The starting design was a 74-residue minibinder that laid three strands against its target, a cupin domain-containing protein. All structures and binding effects described here were predicted by computation, and none was measured.

Target sequence: MESSEATPTPPVTPTERETLADLEGTPHSRVFEGEPQTIRLTLGAGERVPPHQHPDRQIVFHLLEGRVDVTLDETVYEVTAGEAVRFDGNQDISPEALEDSTALLVLAPRAAES

Starting binder sequence: SKVSKEELEELKKEAERLAIEKLKKKYGEDFRVVSILDEGYGFNPDYVDFLVFLEDKKGRQEASYERARRINRQ

The two are predicted to dock like this:
């Protein structure tokens, strides 16, 4: 069996930087284009997003400011500033802000089983 | 098969129109789009999937899933 030479390193994609507070659009603002999908979620006190799913995604929800109840199917998770929660997008997701809140969401592709 | 910025904006408009029509048919109410997210390319590169968030004049909130067919893959 022949051994192969080392595989070349893939090219480095350009580094991107963004100031979240400068982005326009609420409740959702796309922070970076492409993968991993990155969204700023901004909700005023009492505002909510209706139940929805992100099929085939793993989601990191990092609350930067405020307090949010994240309902995942039948279970409510209270998230306070500084916390991060990771959950599966194949369930009903509905965040509700208890205070003016800003979160950073990263939606990564789910690994395929095969 | 990356979608150009211009094509993405056209597909967003189509997804918004489809969501508004669907909810008008379902509820008999006029909905406006609050925000829209493109979900990237799934298994079928001929389509872009969108999650559309809408609200009617009474504050009823809906999420609608739409798939827009790419016309041009450049």
């Amino acid at each position: 069996m022949e051994s192969s030479e080392a595989t070349p390193t893939p090219p480095v994609t350009p580094t991107e930087r963004e100031t979240l507070a400068d982005l326009e659009g609420t409740p959702h603002s796309r922070v970076f284009e492409g993968e991993p999908q990155t969204i700023r979620l901004t909700l005023g006190a009492g505002e909510r997003v209706p139940p929805h799913q992100h099929p085939d995604r793993q989601i990191v929800f990092h609350l930067l400011e405020g307090r949010v109840d994240v309902t995942l199917d039948e279970t409510v998770y209270e998230v306070t500033a500084g916390e991060a929660v990771r959950f599966d997008g194949n369930q009903d997701i509905s965040p509700e802000a208890l205070e003016d809140s800003t979160a950073l969401l990263v939606l990564a592709p789910r690994a395929a089983e095969s | 098969s990356k979608v150009s910025k211009e094509e993405l904006e056209e597909l967003k408009k189509e997804a918004e129109r489809l969501a508004i029509e669907k909810l008008k048919k379902k509820y008999g109410e006029d909905f406006r789009v609050v925000s829209i997210l493109d979900e990237g390319y799934g298994f079928n590169p001929d389509y872009v999937d969108f999650l559309v968030f809408l609200e009617d004049k009474k504050g009823r909130q809906e999420a609608s899933y739409e798939r827009a067919r790419r016309i041009n893959r450049q």

The binder's first strand supplied much of the interface. V34 rested on target P27, S35 hydrogen-bonded to target H28, and L37 lay against target H28 and I39. D38 formed a salt bridge with target R30, while E39 reached target H54 and R57. From the second and third strands, L51, F53, Q61 and Y65 lined the target stretch from R48 to Q53.

## Trial 1: K2W/S35N/F43I

Two mutations fell on binder loop residues, K2 and F43, that had no lasting contact with the target. The third replaced S35, a hydrogen-bond partner of target H28. The variant ranked far lower than the starting design and could not be placed reliably on the target. S35N was the natural suspect, since it alone altered an existing contact, but the three effects were not separated.

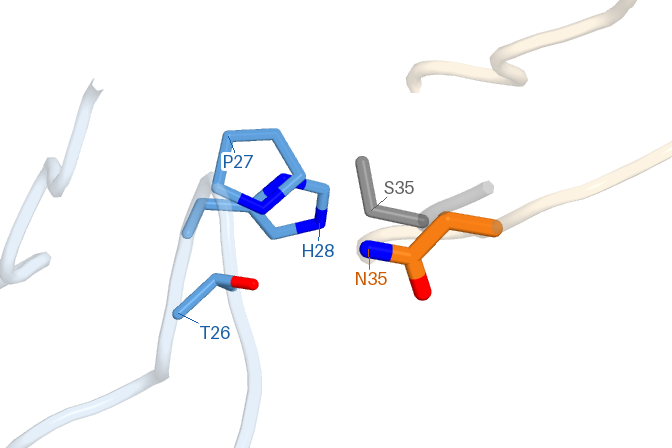
Binder S35N beside target T26, P27 and H28, with the old side chain in gray, the new one in orange and target residues in blue. Each close-up shows one of several predicted models, with close polar atoms joined by dashes; the text counts only contacts that most of the models share.

## Trial 2: E39Y/K57E/Q61R

Binder E39 had hydrogen-bonded to target H54 and made a backbone hydrogen bond to target R57. Binder Q61 had touched target P50 and bonded to the backbone of target R48, while binder K57 had no regular partner. Predicted binding was weaker.

R61 preserved the glutamine's contacts, and E57 stayed unengaged. Y39 kept the bond to target H54 and gained contact with target L107, but lost the bond to target R57. That loss may have contributed, as may the altered charges.

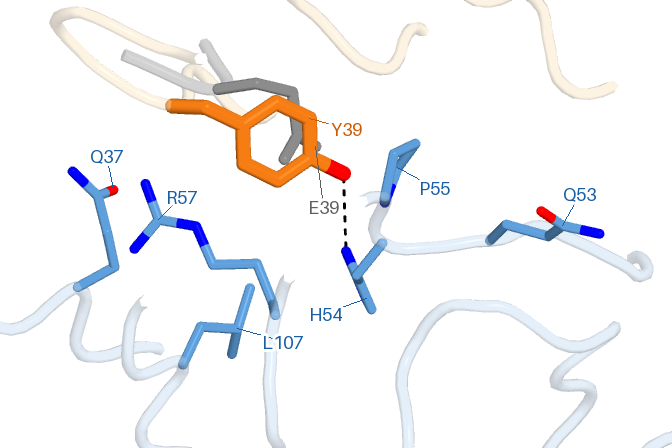
Binder E39Y among target Q37, H54, P55, R57 and L107.

## Trial 3: K2W/L37N

Tryptophan again replaced the binder's unengaged K2, and asparagine replaced L37, which had covered target H28 and I39. This pair ranked far below the working design, still the starting sequence. No dependable pose emerged. Putting a small polar amide in place of the leucine's hydrophobic surface seemed a likelier cause than the loop change.

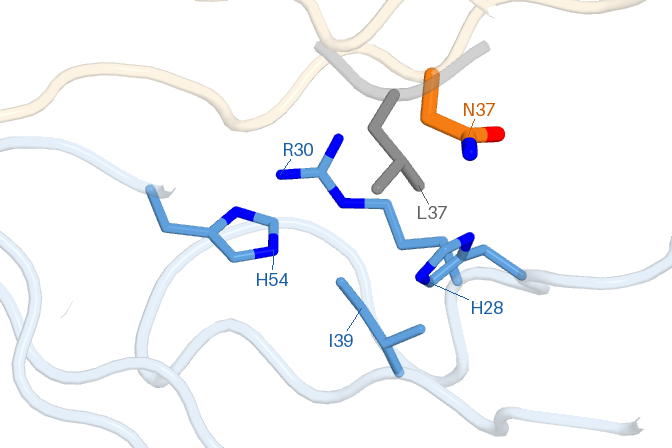
Binder L37N with target H28, R30, I39 and H54.

## Trial 4: L37N

Here the binder leucine lying against target H28 and I39 was changed alone. Predicted binding was much weaker, again without a well-defined complex. L37N was therefore sufficient for the drop. With the rest of the starting sequence unchanged, the leucine probably supplied nonpolar contact that no neighbor could replace.

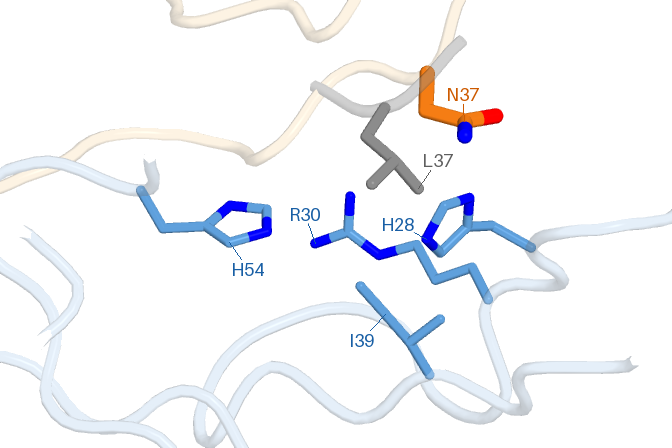
The binder's L37N site, facing target H28, R30, I39 and H54.

## Trial 5: L37Y/E39W/E62D

Large aromatics replaced binder L37, next to target H28 and I39, and binder E39, bonded to target H54 and R57. Binder E62, which only grazed target P50, was shortened to aspartate. The variant ranked lower than the working design.

The binder shifted, with Y37 against target P27 and H28, and W39 across target H28, Q37, I39 and H54. Binder V3 and Y41 gained backbone hydrogen bonds with target E33. However, binder V34 left target P27, and S35 and Q61 lost their bonds to target H28 and R48, respectively. Accommodating both rings may have cost more than the new contacts returned.

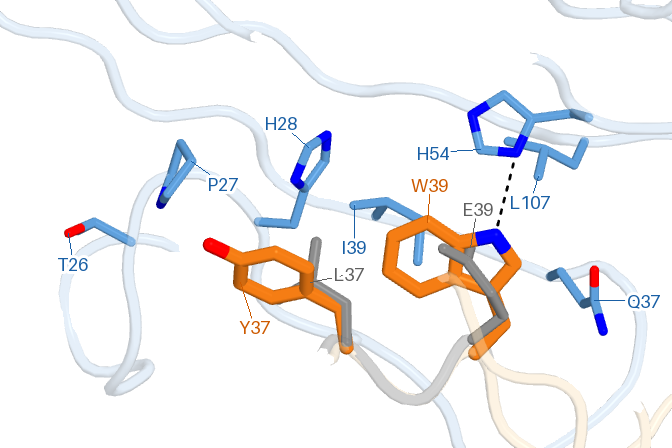
Binder L37Y/E39W near target P27, H28, Q37, I39 and H54, with the old binder laid onto the new pose.

## Trial 6: K2W/S35N

This trial changed the binder's free K2 and its S35, bonded to target H28, while leaving F43 intact. The result ranked far lower, and its position on the target was uncertain. F43I was thus not needed for the kind of loss seen in trial 1, although the other two mutations remained entangled.

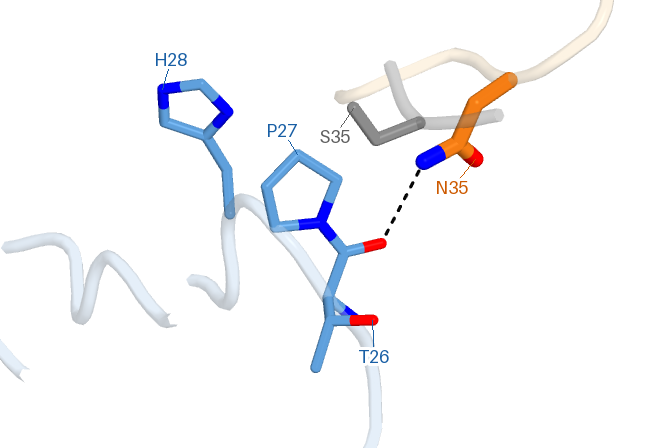
Binder S35N next to target T26, P27 and H28.

## Trial 7: L37K/L51E

Charged residues replaced two binder leucines: L37, against target H28 and I39, and L51 of the second strand, against target H52. Predicted binding became far weaker, with no credible arrangement to inspect. Burying a charge means stripping water from it, a cost these sites probably could not repay. Either mutation, or both, could have been responsible.

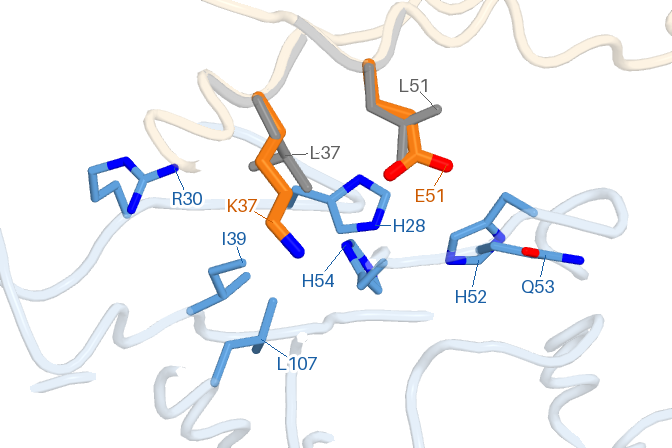
Binder L37K/L51E near target H28, I39 and H52, with the variant laid onto the earlier design's pose.

## Trial 8: E39Y/E62Y

Tyrosines replaced binder E39, the partner of target H54 and R57, and binder E62, at the fringe of target P50. The pair ranked far lower and gave no settled pose. Y39 had been compatible with a defined complex in trial 2, so suspicion fell on the bulky ring at position 62, though the other mutations also differed between the trials.

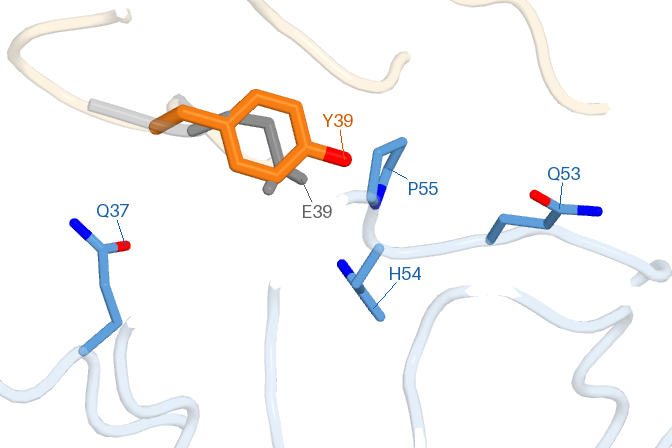
Binder E39Y near target Q37, Q53, H54 and P55, with the variant superimposed on the earlier design's pose.

## Trial 9: K2W/E39R

The binder's unengaged K2 became tryptophan, and the charge was reversed at E39, which had bonded to target H54 and R57. Predicted binding was stronger, and K2W/E39R became the working design.

R39 gave up the bond to target H54 but kept the backbone bond to target R57 and leaned on target P55. Nearby, binder Y41 gained contact with target R57 and P109. Arginine's long aliphatic stem suits a proline ring, and this extra packing may explain the gain. W2 found no stable partner, but its contribution was not tested separately.

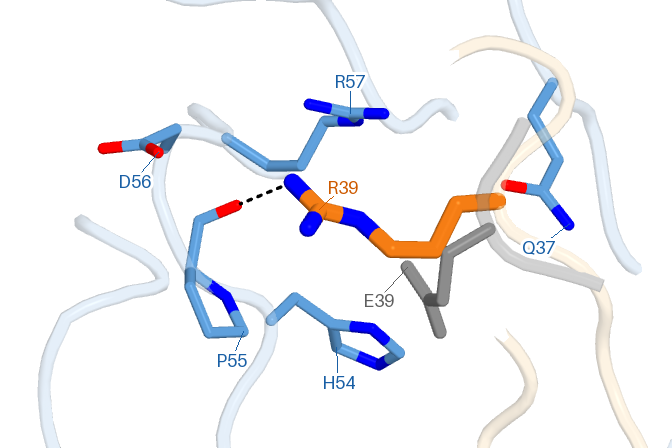
Binder E39R among target Q37, H54, P55, D56 and R57.

## Trial 10: S35N

In the new working design, binder S35 sat against target P27 and H28 and hydrogen-bonded to the histidine. With asparagine there as the only change, the variant ranked far lower and had no trustworthy placement. In this pose, the site apparently had room for a small hydroxyl but not for a longer amide.

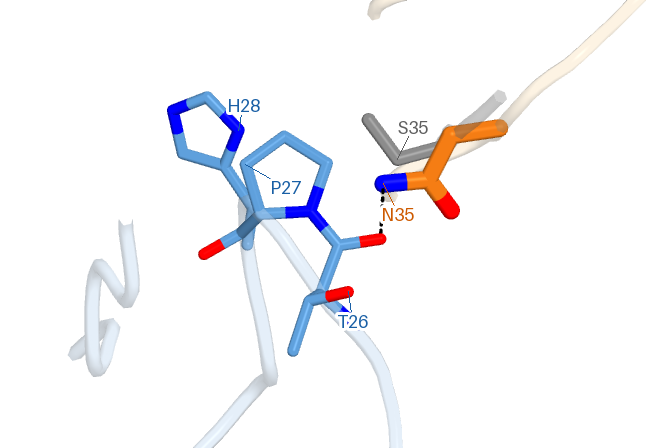
The binder's S35N site alongside target T26, P27 and H28.

## Trial 11: R39Y/E62Y

Binder R39, which touched target P55 and made the backbone bond to target R57, became tyrosine. So did binder E62, in glancing contact with target P50. Predicted binding was much weaker than for the working design, and the complex was unresolved. This echoed trial 8, again with no contacts to show whether one ring or the combination was at fault.

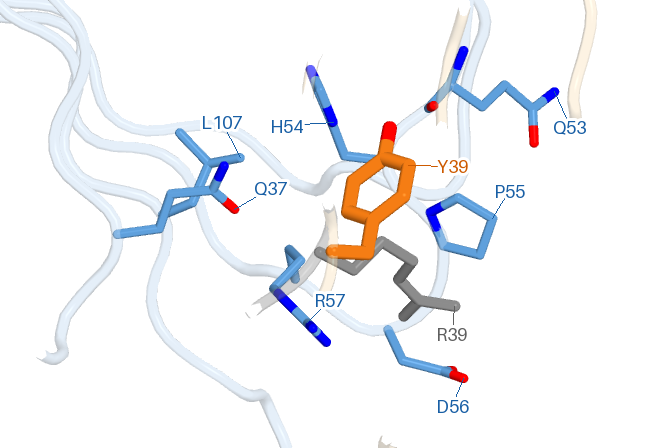
Binder R39Y near target H54, P55, R57 and L107, with the variant laid onto the earlier design's pose.

## Trial 12: L37N/R39Y/Y65F

Three binder interface residues changed together. L37 had covered target H28 and I39, R39 had engaged target P55 and R57, and Y65 had hydrogen-bonded to the backbone of target Q53. The combination ranked higher, and all three mutations were carried forward alongside W2.

The binder shifted. Y39 now spread over target H28, I39, H54 and L107 and hydrogen-bonded to H28. N37 bonded to both the side chain and the backbone of that histidine, and F65, lacking the hydroxyl, settled on target P55. Binder W2 came against target R30 and E33, and D38 added packing against R30. In exchange, binder V34, S35 and Y41 lost their respective contacts with target P27, H28 and R57.

L37N had been very damaging alone, and every earlier Y39 variant had ranked lower. Here the tyrosine plausibly took over the leucine's nonpolar role at target I39, freeing position 37 for hydrogen bonding. No variant isolated that pairing from Y65F.

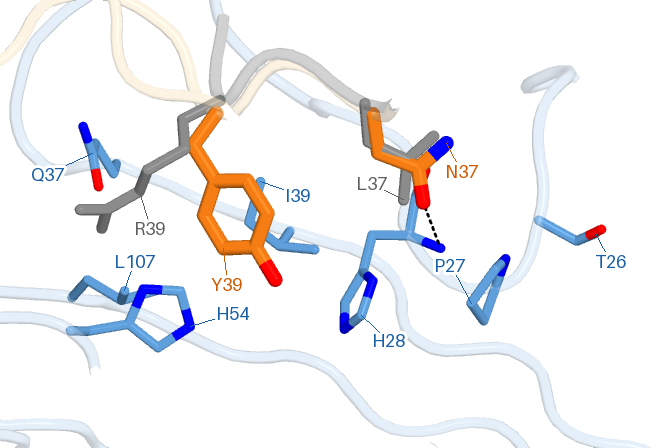
Binder L37N/R39Y near target H28, I39, H54 and L107, with the old binder laid onto the new pose.

## Trial 13: S35N

Asparagine was tried again at binder S35, which by now had no persistent target contact. This time predicted binding was stronger, and the mutation joined the working design. N35 formed a hydrogen bond to the backbone of target T26. The shift had probably opened a gap that asparagine could span and serine could not, which would explain the reversal from trial 10.

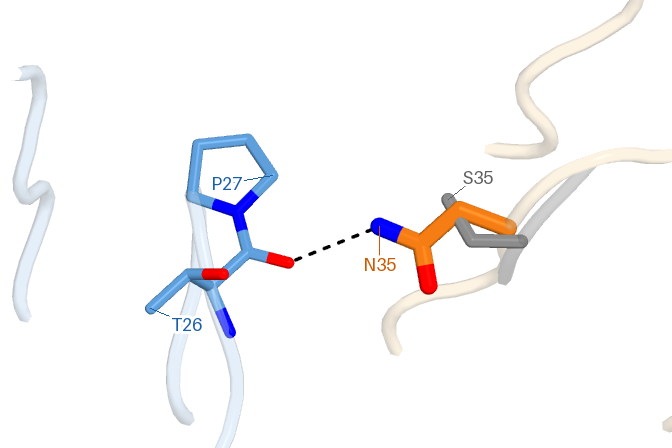
Binder S35N beside target T26 and P27.

## Trial 14: W2N/F43D

Two aromatic residues in the binder's loops became small and polar. W2 had lain against target R30 and E33, with a backbone hydrogen bond to E33, and F43 had contacted target D56, R57 and P109. The variant ranked about the same, and the working design was kept.

N2 still touched target E33, and binder V3 picked up a backbone bond to it. D43 lost the ring's contacts and sat near the like charge of target E35. These changes did not readily explain the level outcome, which suggested that neither ring was essential.

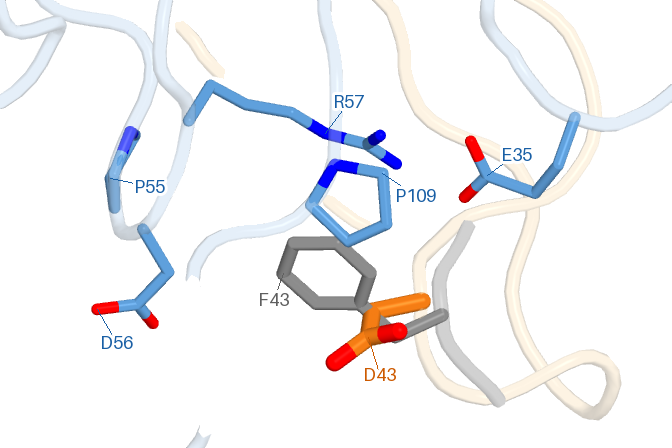
Binder F43D among target E35, P55, D56, R57 and P109.

## Trial 15: W2R

Arginine replaced binder W2, the neighbor of target R30 and E33. Predicted binding was essentially unchanged, so W2 stayed. R2 lost contact with target R30 but lay along target E33 and formed a salt bridge with it, while binder V3 again supplied a backbone bond. The charge pair seemed to be an even trade for the ring's contacts.

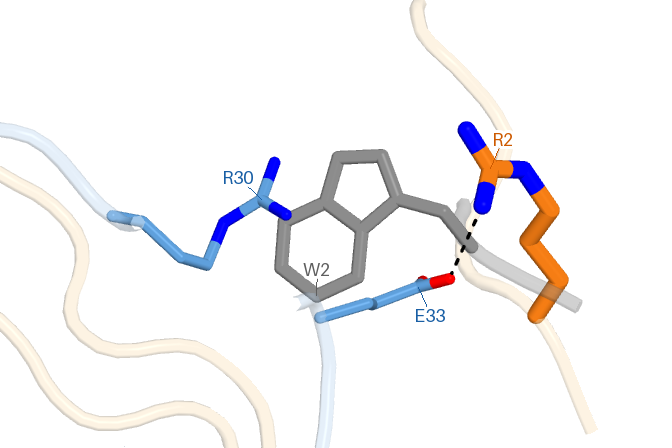
Binder W2R with target R30 and E33.

## Trial 16: D38S/L51T/E62W

Binder D38 had held the salt bridge to target R30, L51 had rested on target H52, and E62 had only brushed target P50. The variant ranked far lower and was not kept.

It adopted a different pose, in which S38 had no lasting partner, T51 hydrogen-bonded to target H28, and W62 met target P55. Removing two contacts present in both the starting and working designs may have unseated the binder. The new ring could also have contributed, since every variant with an aromatic at position 62 fared badly.

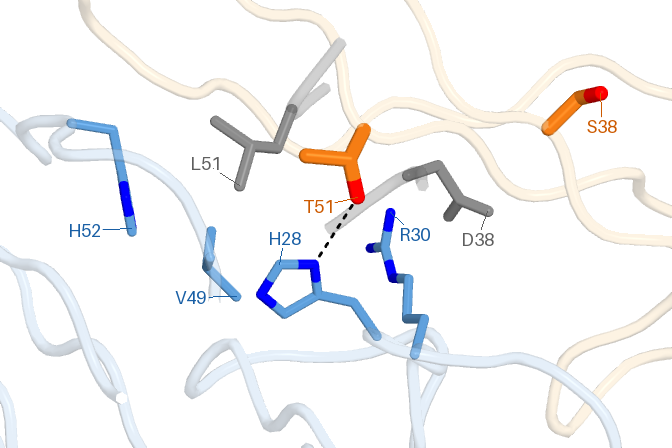
Binder D38S/L51T with target H28, R30, V49 and H52.

## The final design and what the target favored

The best design came from trial 13. It carried K2W/S35N/L37N/E39Y/Y65F relative to the start, ranked far higher, and had a confidently predicted interface.

Final binder sequence: SWVSKEELEELKKEAERLAIEKLKKKYGEDFRVVNINDYGYGFNPDYVDFLVFLEDKKGRQEASFERARRINRQ

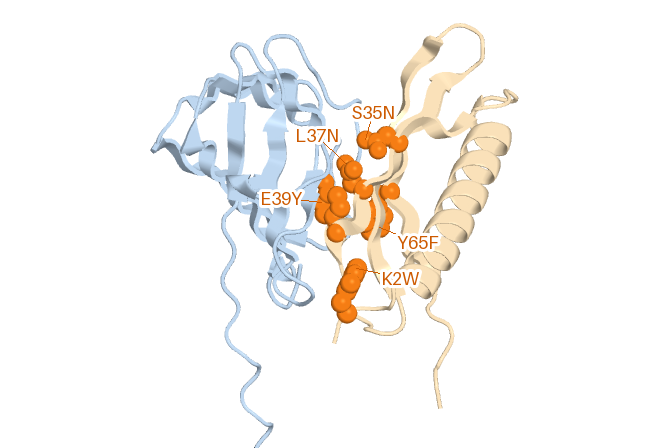
The final complex, with the target in pale blue, the binder in pale orange and side chains that differ from the start as orange spheres.

The predictions favored a first strand that combined nonpolar cover of target H28 and I39 with hydrogen bonds along the adjacent backbone. In the final pose, binder Y39 provided the cover, extending to target H54 and L107. The amides of N35 and N37 bonded to target T26, and N37 also to target H28, while acidic D38 paired with target R30.

Around this core, the favored design used hydrophobic binder side chains: L51 on target H52, F53 on target P27, V49 and P50, A63 on target P50, and F65 on target P55. Binder Y41 added backbone bonds to target E33 and Q37, and binder D49 also bonded to Q37. Binder loop positions 2 and 43 tolerated polar replacements.

The predictions disfavored charges at binder positions 37 and 51, paired large rings at 37 and 39, small polar residues at 38 and 51, and aromatics at 62, although each was tested only in combination. Other preferences depended on context. Asparagine at 37 was favored only where another side chain covered target I39, and asparagine at 35 only after the binder had shifted.